# Mutating a minibinder against a Trichoderma CFEM domain-containing protein

The target is a CFEM domain-containing protein from Trichoderma.

Target sequence: MKSFVSTLYITLLTTSVLTVTALDAQTCFEVCSKPAIEEQCPSAAVECTCKNEEFISLLYMCIQRTCQESLNEAEAIHTNMCE

Starting binder: QNSKAYKVIEQIMIKFQELAEKQGIDFSEALEDNPDVFSSIAKNIKSLKLFKFILKGMFKLLLKKQKIDEEIRKEIEEEIDKEIDKLIKELEKN

Predicted starting complex, target first:
Amino acid sequence: MKSFVSTLYITLLTTSVLTVTALDAQTCFEVCSKPAIEEQCPSAAVECTCKNEEFISLLYMCIQRTCQESLNEAEAIHTNMCE
Amino acid sequence: QNSKAYKVIEQIMIKFQELAEKQGIDFSEALEDNPDVFSSIAKNIKSLKLFKFILKGMFKLLLKKQKIDEEIRKEIEEEIDKEIDKLIKELEKN
């Protein structure tokens, strides 16, 4: 049985990104937020999208899988929405 | 990103594994689906507040996938939240 700790060190093969990942950060953020809103923040209230941990995790996991290089910019977009 | 963020993730995963084994739960399949997400989050997310929220949410989502009694699930979530808060606070001290 594989240790959870060892999964952090088996990294590189799973960082695959589709060659069509040239979406800008705003578009990627919007594409990823829709399903996360539907699942965890159905009211789309800013209070939920800024504080609900499950929404935030779904959002950033989607961004990582879809637009990996946009993570830094997505952080800025998200933070600005919550100010 | 720095080795301190990777160390935080490692310590949290050890704690999570301890709690899961106590309940007889195997999360290795769920982690195999997303093995690089932790390294990407540690590498790219600069806000420690956001890093904390992402970590807490990930474990809550993992636990929801399991058939666990709600009281036990909340206990595991509370212990993980405490460990995350502790380790993030230590990371902030530099």
């Amino acid at each position: 049985m594989k240790s959870f700790v060892s999964t952090l060190y088996i990294t590189l093969l799973t960082t695959s990104v589709l060659t069509v990942t040239a979406l800008d950060a705003q578009t990627c953020f919007e594409v990823c937020s829709k399903p996360a809103i539907e699942e965890q923040c159905p009211s789309a209230a800013v209070e939920c999208t800024c504080k609900n941990e499950e929404f935030i995790s779904l959002l950033y996991m989607c961004i990582q899988r879809t637009c990996q290089e946009s993570l830094n910019e997505a952080e800025a977009i998200h933070t600005n929405m919550c100010e | 990103q720095n080795s301190k963020a990777y160390k935080v993730i490692e310590q949290i995963m050890i704690k999570f594994q301890e709690l899961a084994e106590k309940q007889g739960i195997d999360f290795s399949e769920a982690l195999e689906d997303n093995p690089d997400v932790f390294s990407s989050i540690a590498k790219n997310i600069k806000s420690l507040k956001l890093f904390k929220f992402i970590l807490k949410g990930m474990f809550k989502l993992l636990l929801k996938k399991q058939k666990i009694d709600e009281e036990i699930r909340k206990e595991i979530e509370e212990e993980i939240d405490k460990e995350i808060d502790k380790l993030i606070k230590e990371l902030e001290k530099n």

All structures and outcomes here are computed predictions about the binding interface, not measurements.

## Aspartate in place of Val37, asparagine in place of Ser40

In the binder's second helix, Val37 rests against target Met61, and Ser40 touches and hydrogen-bonds to target Gln64. The variant is predicted to bind more tightly and becomes the working design.

Asp37 keeps the Met61 contact and adds a salt bridge to target Arg65, while Asn40 only grazes Gln64 and Arg65. The new charge pair is a plausible reason, though the mutations are not tested separately.

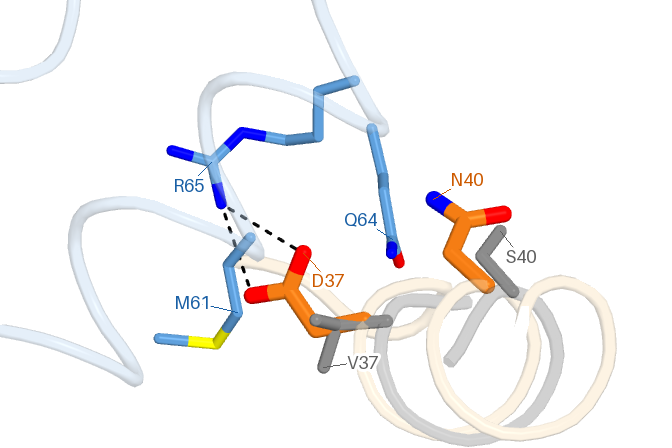
Asp37 and Asn40 near target Met61, Gln64 and Arg65, with the old binder overlaid on the new pose (old side chains gray, new orange, target blue). Only one of the repeated predictions is pictured each time, with dashes for its possible hydrogen bonds; the discussion ignores those that don't recur across predictions.

## Arginine in place of Met58

Met58, in the binder's third helix, lies against target Met61 and makes a backbone hydrogen bond with target Ser57. Arginine comes out behind in the prediction, so methionine stays. The hydrogen bond survives but the Met61 contact goes, suggesting that the nonpolar packing matters.

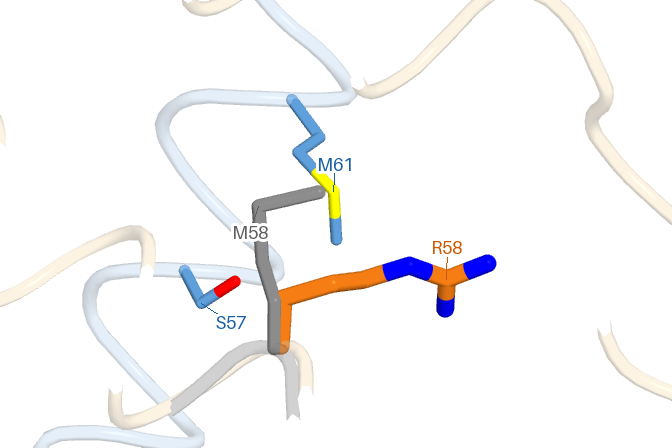
Arginine in place of Met58, beside target Ser57 and Met61.

## Glutamate in place of Leu50

Earlier in that helix, Leu50 leans on target Tyr60. Predicted binding is far weaker, and the mutation is dropped. The binder cannot be placed reliably, leaving its contacts unknown, but burying a carboxylate against an aromatic ring would probably be costly.

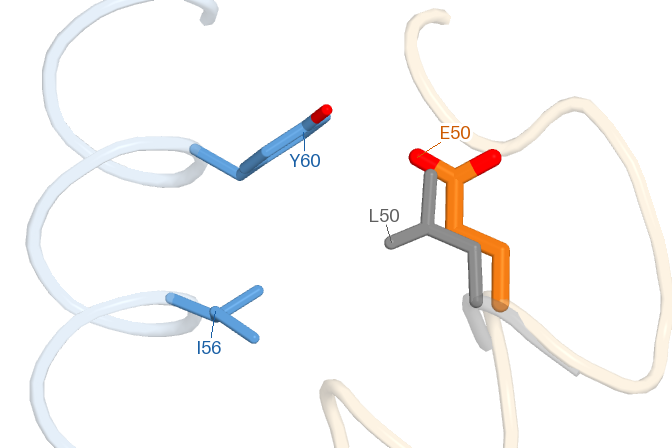
Glutamate in place of Leu50, overlaid on the earlier pose near target Ile56 and Tyr60.

## Arginine in place of Ile41, alanine in place of Lys64

The binder's Ile41, in the second helix, touches target Met61 and makes a backbone hydrogen bond with target Gln64. Its Lys64, in the third, forms a salt bridge with target Glu54. This variant falls far behind in the prediction and is set aside.

No dependable pose emerges. Arginine brings charge to a nonpolar contact and alanine cannot form a salt bridge, so either could be responsible.

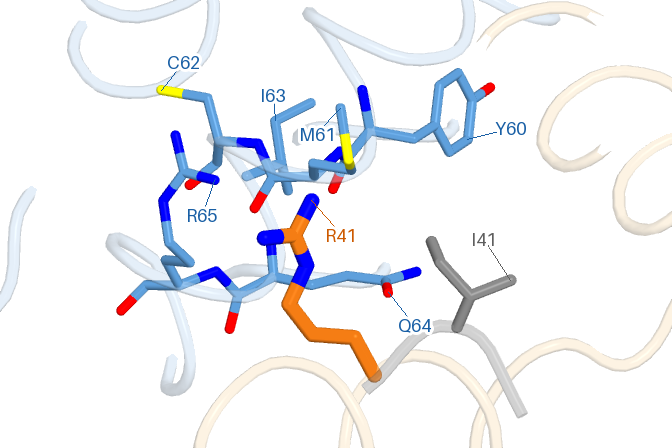
Arginine in place of Ile41, overlaid on the earlier pose near target Tyr60, Met61 and Gln64.

## Glutamate in place of Ser3, lysine in place of Asn44

Ser3, in the binder's first helix, has no steady target contact, while its loop residue Asn44 touches target Gln64. The pair is predicted to bind much more weakly and is not kept.

Glu3 gains no steady contact. Lys44 reaches target Leu71 and hydrogen-bonds to the backbone of target Gln68, but the pose shifts and binder Ile54 loses its packing against target Ser57. The new contacts may come at the expense of the overall fit.

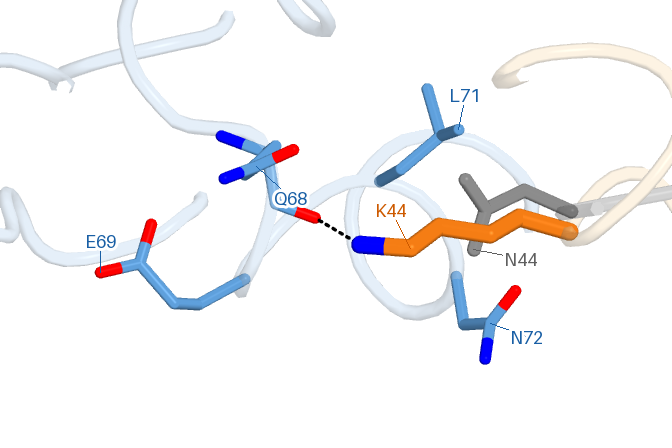
Lysine in place of Asn44 near target Gln68 and Leu71, with the old binder overlaid on the new pose.

## Aspartate in place of Asn44, tyrosine in place of Leu50

Binder Asn44 and Leu50 touch target Gln64 and Tyr60, respectively. The prediction puts this variant far behind, and both residues stay as they were. There is no trustworthy pose to inspect. Tyrosine may be too bulky for leucine's space, or the loop may not tolerate the charge.

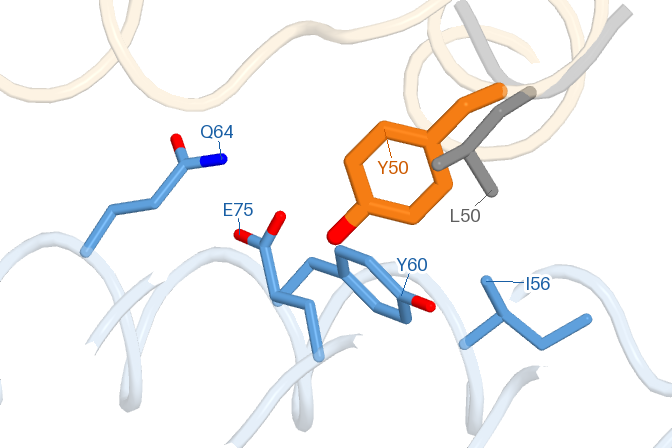
Tyrosine in place of Leu50, overlaid on the earlier pose near target Ile56 and Tyr60.

## Tryptophan in place of Lys60

From the binder's third helix, Lys60 forms a salt bridge with target Glu53 and lies along target Glu54. With tryptophan, binding is predicted to be far weaker, so lysine remains. The variant's placement is uncertain, but a large neutral ring seems a poor partner for this acidic patch.

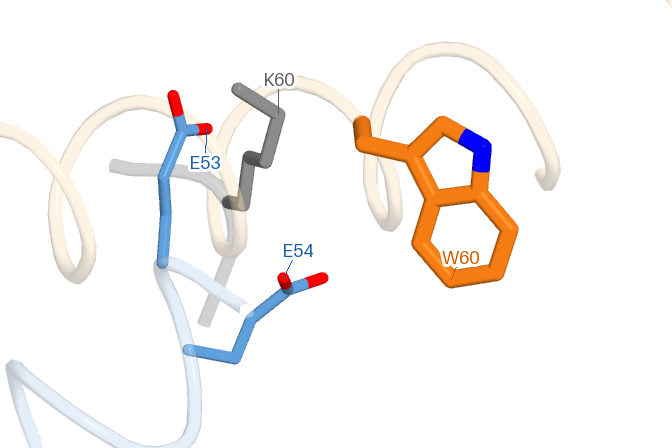
Tryptophan in place of Lys60, overlaid on the earlier pose beside target Glu53 and Glu54.

## Valine in place of Leu61

The binder's next residue, Leu61, nestles against target Glu54 and Leu58. Valine comes out far behind in the prediction and is discarded.

Val61 touches the same two residues, and binder Lys64 gains packing against Glu54, but the backbone hydrogen bond between binder Ile54 and target Ser57 disappears. Valine is shorter and branches near the backbone, which suits helices less well and may alter how this one sits.

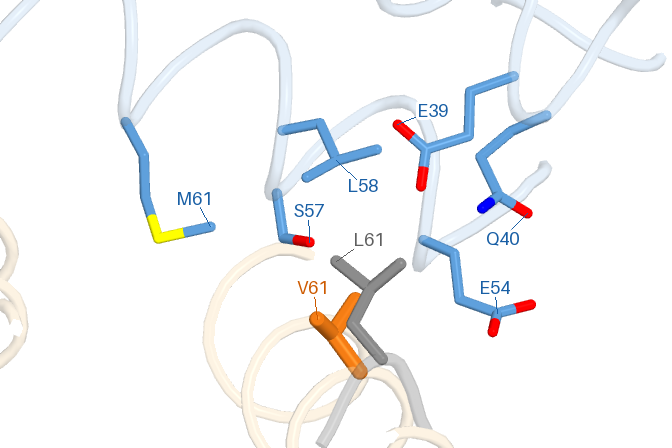
Valine in place of Leu61, near target Glu54, Ser57 and Leu58.

## Phenylalanine in place of Asp37

The working design's Asp37 touches target Met61 and pairs with target Arg65. Predicted binding is about the same with phenylalanine, and aspartate is retained.

The ring gives up the salt bridge and spreads across target Tyr60, Met61 and Gln64. Binder Asn34 gains a hydrogen bond to Arg65, and binder Ile45 meets target Tyr60 and Glu75, although binder Ile54 loses its packing against target Ser57. Gains and losses appear to balance.

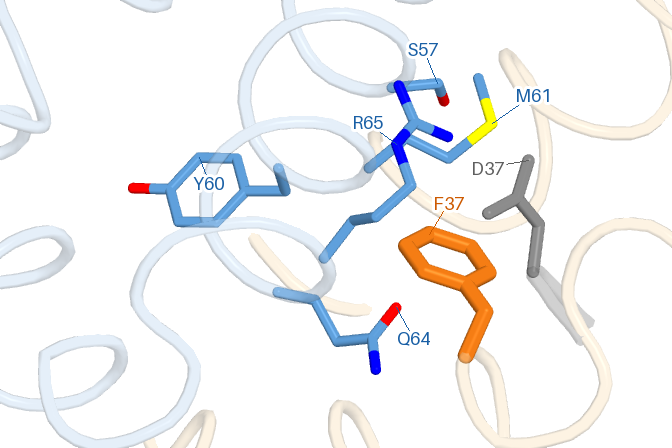
Phenylalanine in place of Asp37, among target Tyr60, Met61, Gln64 and Arg65.

## Valine in place of Ile41, isoleucine in place of Leu61

Binder Ile41 contacts target Met61 and Gln64, and binder Leu61 contacts target Glu54 and Leu58. The variant is predicted to bind far more weakly, and neither mutation is kept.

It has no reliable pose. Both side chains remain nonpolar, which points to shape: valine shortens the reach at 41, and isoleucine moves the branch toward the backbone at 61.

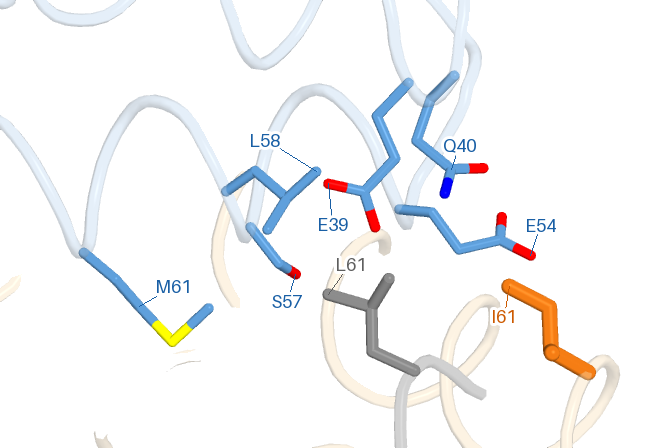
Isoleucine in place of Leu61, overlaid on the earlier pose near target Glu54 and Leu58.

## Tyrosine in place of Gln23, asparagine in place of Asp37

Gln23, in the binder's first helix, makes no steady target contact, whereas its Asp37 engages target Met61 and Arg65. This pair comes out behind in the prediction and is dropped.

Tyr23 finds no steady partner. Asn37 keeps the Met61 contact without the salt bridge, and binder Ile54 loses its packing against target Ser57. Asparagine probably offers neither aspartate's charge pairing nor phenylalanine's compensating surface, though Tyr23 may also contribute.

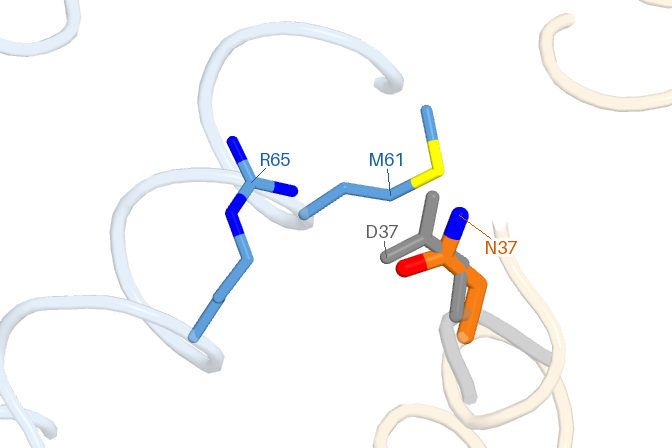
Asparagine in place of Asp37, beside target Met61 and Arg65.

## Tyrosine in place of Lys56, asparagine in place of Leu61

On the binder's third helix, Lys56 lies against target Glu53, and Leu61 against target Glu54 and Leu58. Predicted binding weakens sharply, so the working design stands. No pose is dependable. Polar asparagine at 61 is a reasonable suspect, given that valine alone fares badly there, but Tyr56 cannot be cleared.

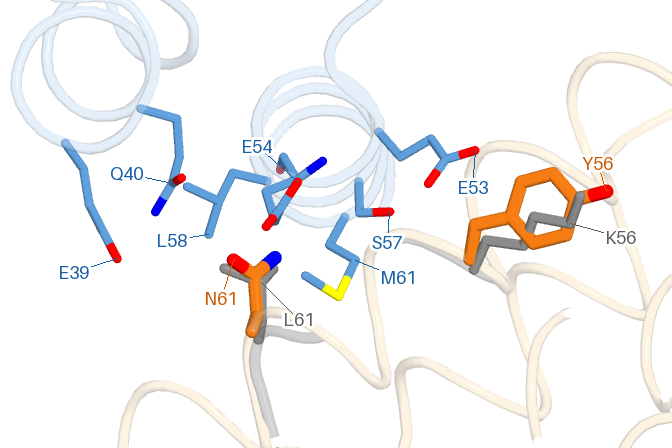
Tyr56 and Asn61 overlaid on the earlier pose, near target Glu53, Glu54 and Leu58.

## Threonine in place of Met58

Binder Met58 contacts target Met61 and Ser57. Threonine lands far behind in the prediction and is not adopted. The complex is too uncertain to read, but this short polar side chain probably cannot supply methionine's packing, which arginine also loses.

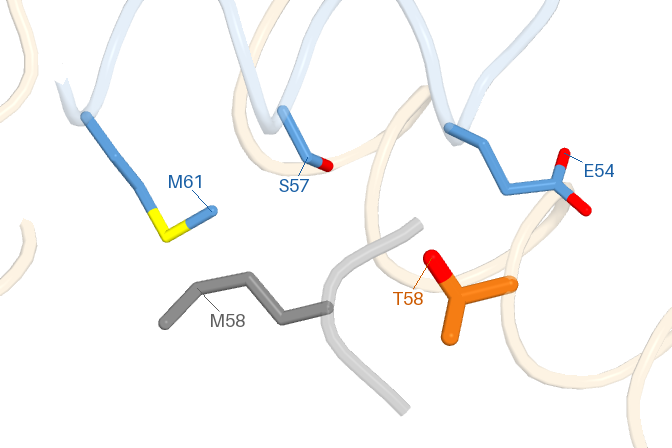
Threonine in place of Met58, overlaid on the earlier pose near target Ser57 and Met61.

## Histidine in place of Gly57

Gly57, in the binder's third helix, just brushes target Glu53, Glu54 and Ser57. The variant is predicted to bind much more weakly, and glycine stays. No convincing placement is found. Glycine's light contact may reflect a close approach of the helices that leaves no room for a ring.

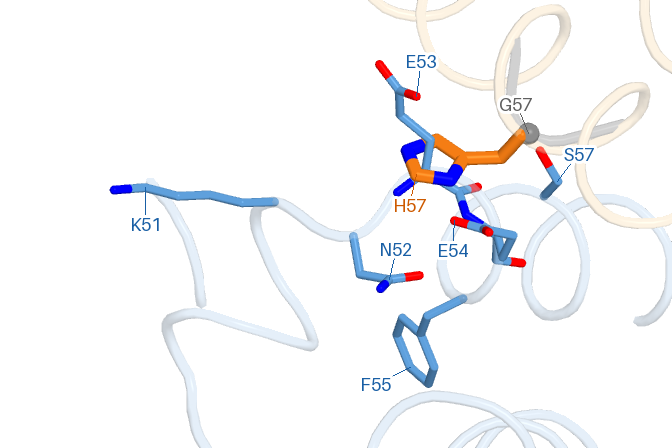
Histidine in place of Gly57, overlaid on the earlier pose near target Glu53, Glu54 and Ser57.

## Phenylalanine in place of Ile41, glycine in place of Ile54

Binder Ile41 meets target Met61 and Gln64. Binder Ile54 sits against target Ser57 and Tyr60, with a backbone hydrogen bond to Ser57. In the prediction the pair trails far behind, and it is rejected.

The pose is unresolved. Phenylalanine could crowd the interface, while glycine removes a packing side chain and could loosen the third helix.

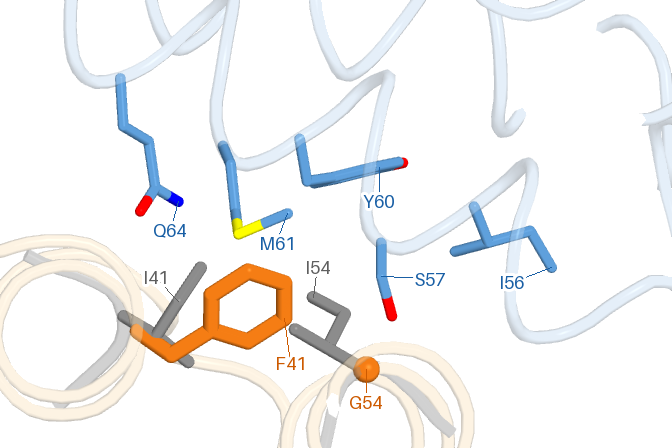
Phe41 and Gly54 overlaid on the earlier pose, near target Ser57, Tyr60, Met61 and Gln64.

## Lysine in place of Phe53, glutamine in place of Asn94

Phe53, in the binder's third helix, touches target Ile56, and the binder's terminal Asn94 has no steady target contact. The variant comes out ahead in the prediction, and both mutations join the working design.

Lys53 still touches Ile56, and Gln94 remains without a steady partner. Positive charge near target Glu53 might help, but no new salt bridge appears, and the contacts do not establish which mutation matters.

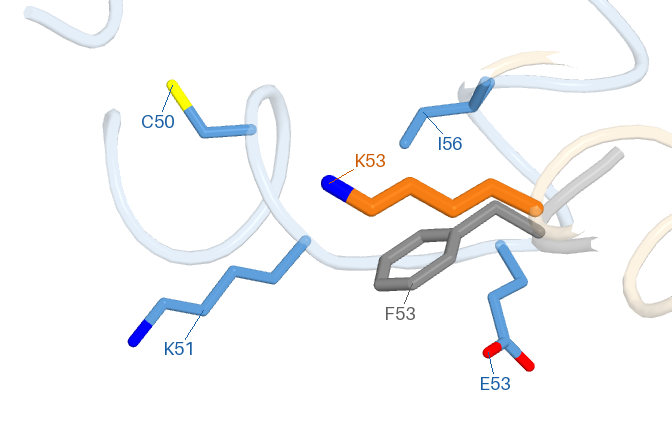
Lysine in place of Phe53, near target Glu53 and Ile56.

## Lysine in place of Pro35

Pro35 sits in the binder's second helix with no steady target contact. With lysine, the binder is predicted to bind more tightly, and the mutation is carried forward.

Lys35 makes no steady contact either. Binder Ile41 picks up target Tyr60 and a backbone hydrogen bond with target Gln64. Binder Asn44 trades its contacts with target Gln68 for packing against Gln64, which binder Asn40 loses. Proline constrains the backbone, so replacing it may let this helix settle differently.

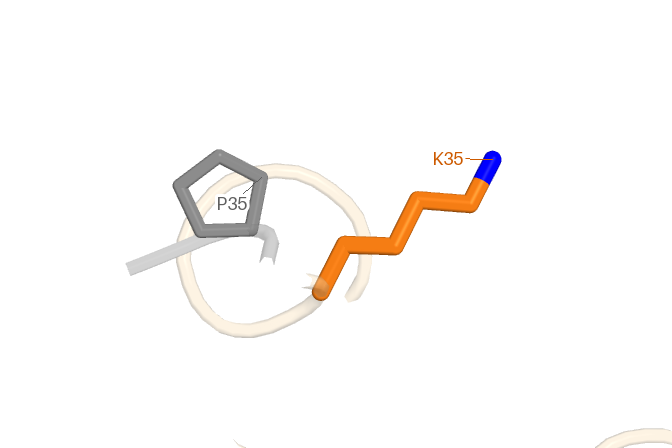
Lysine in place of Pro35, with no target residue close enough to draw.

## The final design

The best design carries Lys35, Asp37, Asn40, Lys53 and Gln94, and is predicted to bind far more tightly than the starting binder.

Final sequence: QNSKAYKVIEQIMIKFQELAEKQGIDFSEALEDNKDDFSNIAKNIKSLKLFKKILKGMFKLLLKKQKIDEEIRKEIEEEIDKEIDKLIKELEKQ

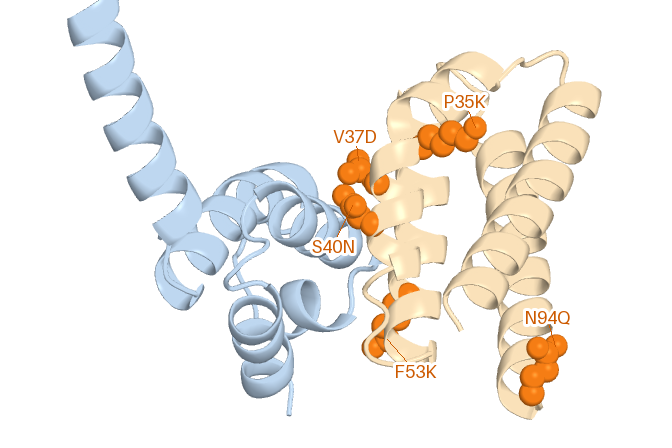
The final complex, with the target pale blue, the binder pale orange and side chains that differ from the start as orange spheres.

## What this target wants from a binder

The predictions favor well-fitted nonpolar side chains against target Leu58, Tyr60 and Met61, supplied by binder Ile41, Leu50, Ile54, Met58 and Leu61. Single mutations support leucine at 50 and 61 and methionine at 58. The evidence for the isoleucines comes only from contacts and paired mutations.

They also favor complementary charges, with binder Lys60 and Lys64 facing target Glu53 and Glu54, and binder Asp37 facing target Arg65. Phenylalanine serves about equally well at 37, apparently through packing. Elsewhere on the binder, lysine is preferred to proline at 35, and position 53 need not be aromatic.

The binder changes that the predictions disfavor are charged or polar side chains at 50 and 58, a shorter branched one at 61, and bulky rings in place of Gly57 or Lys60.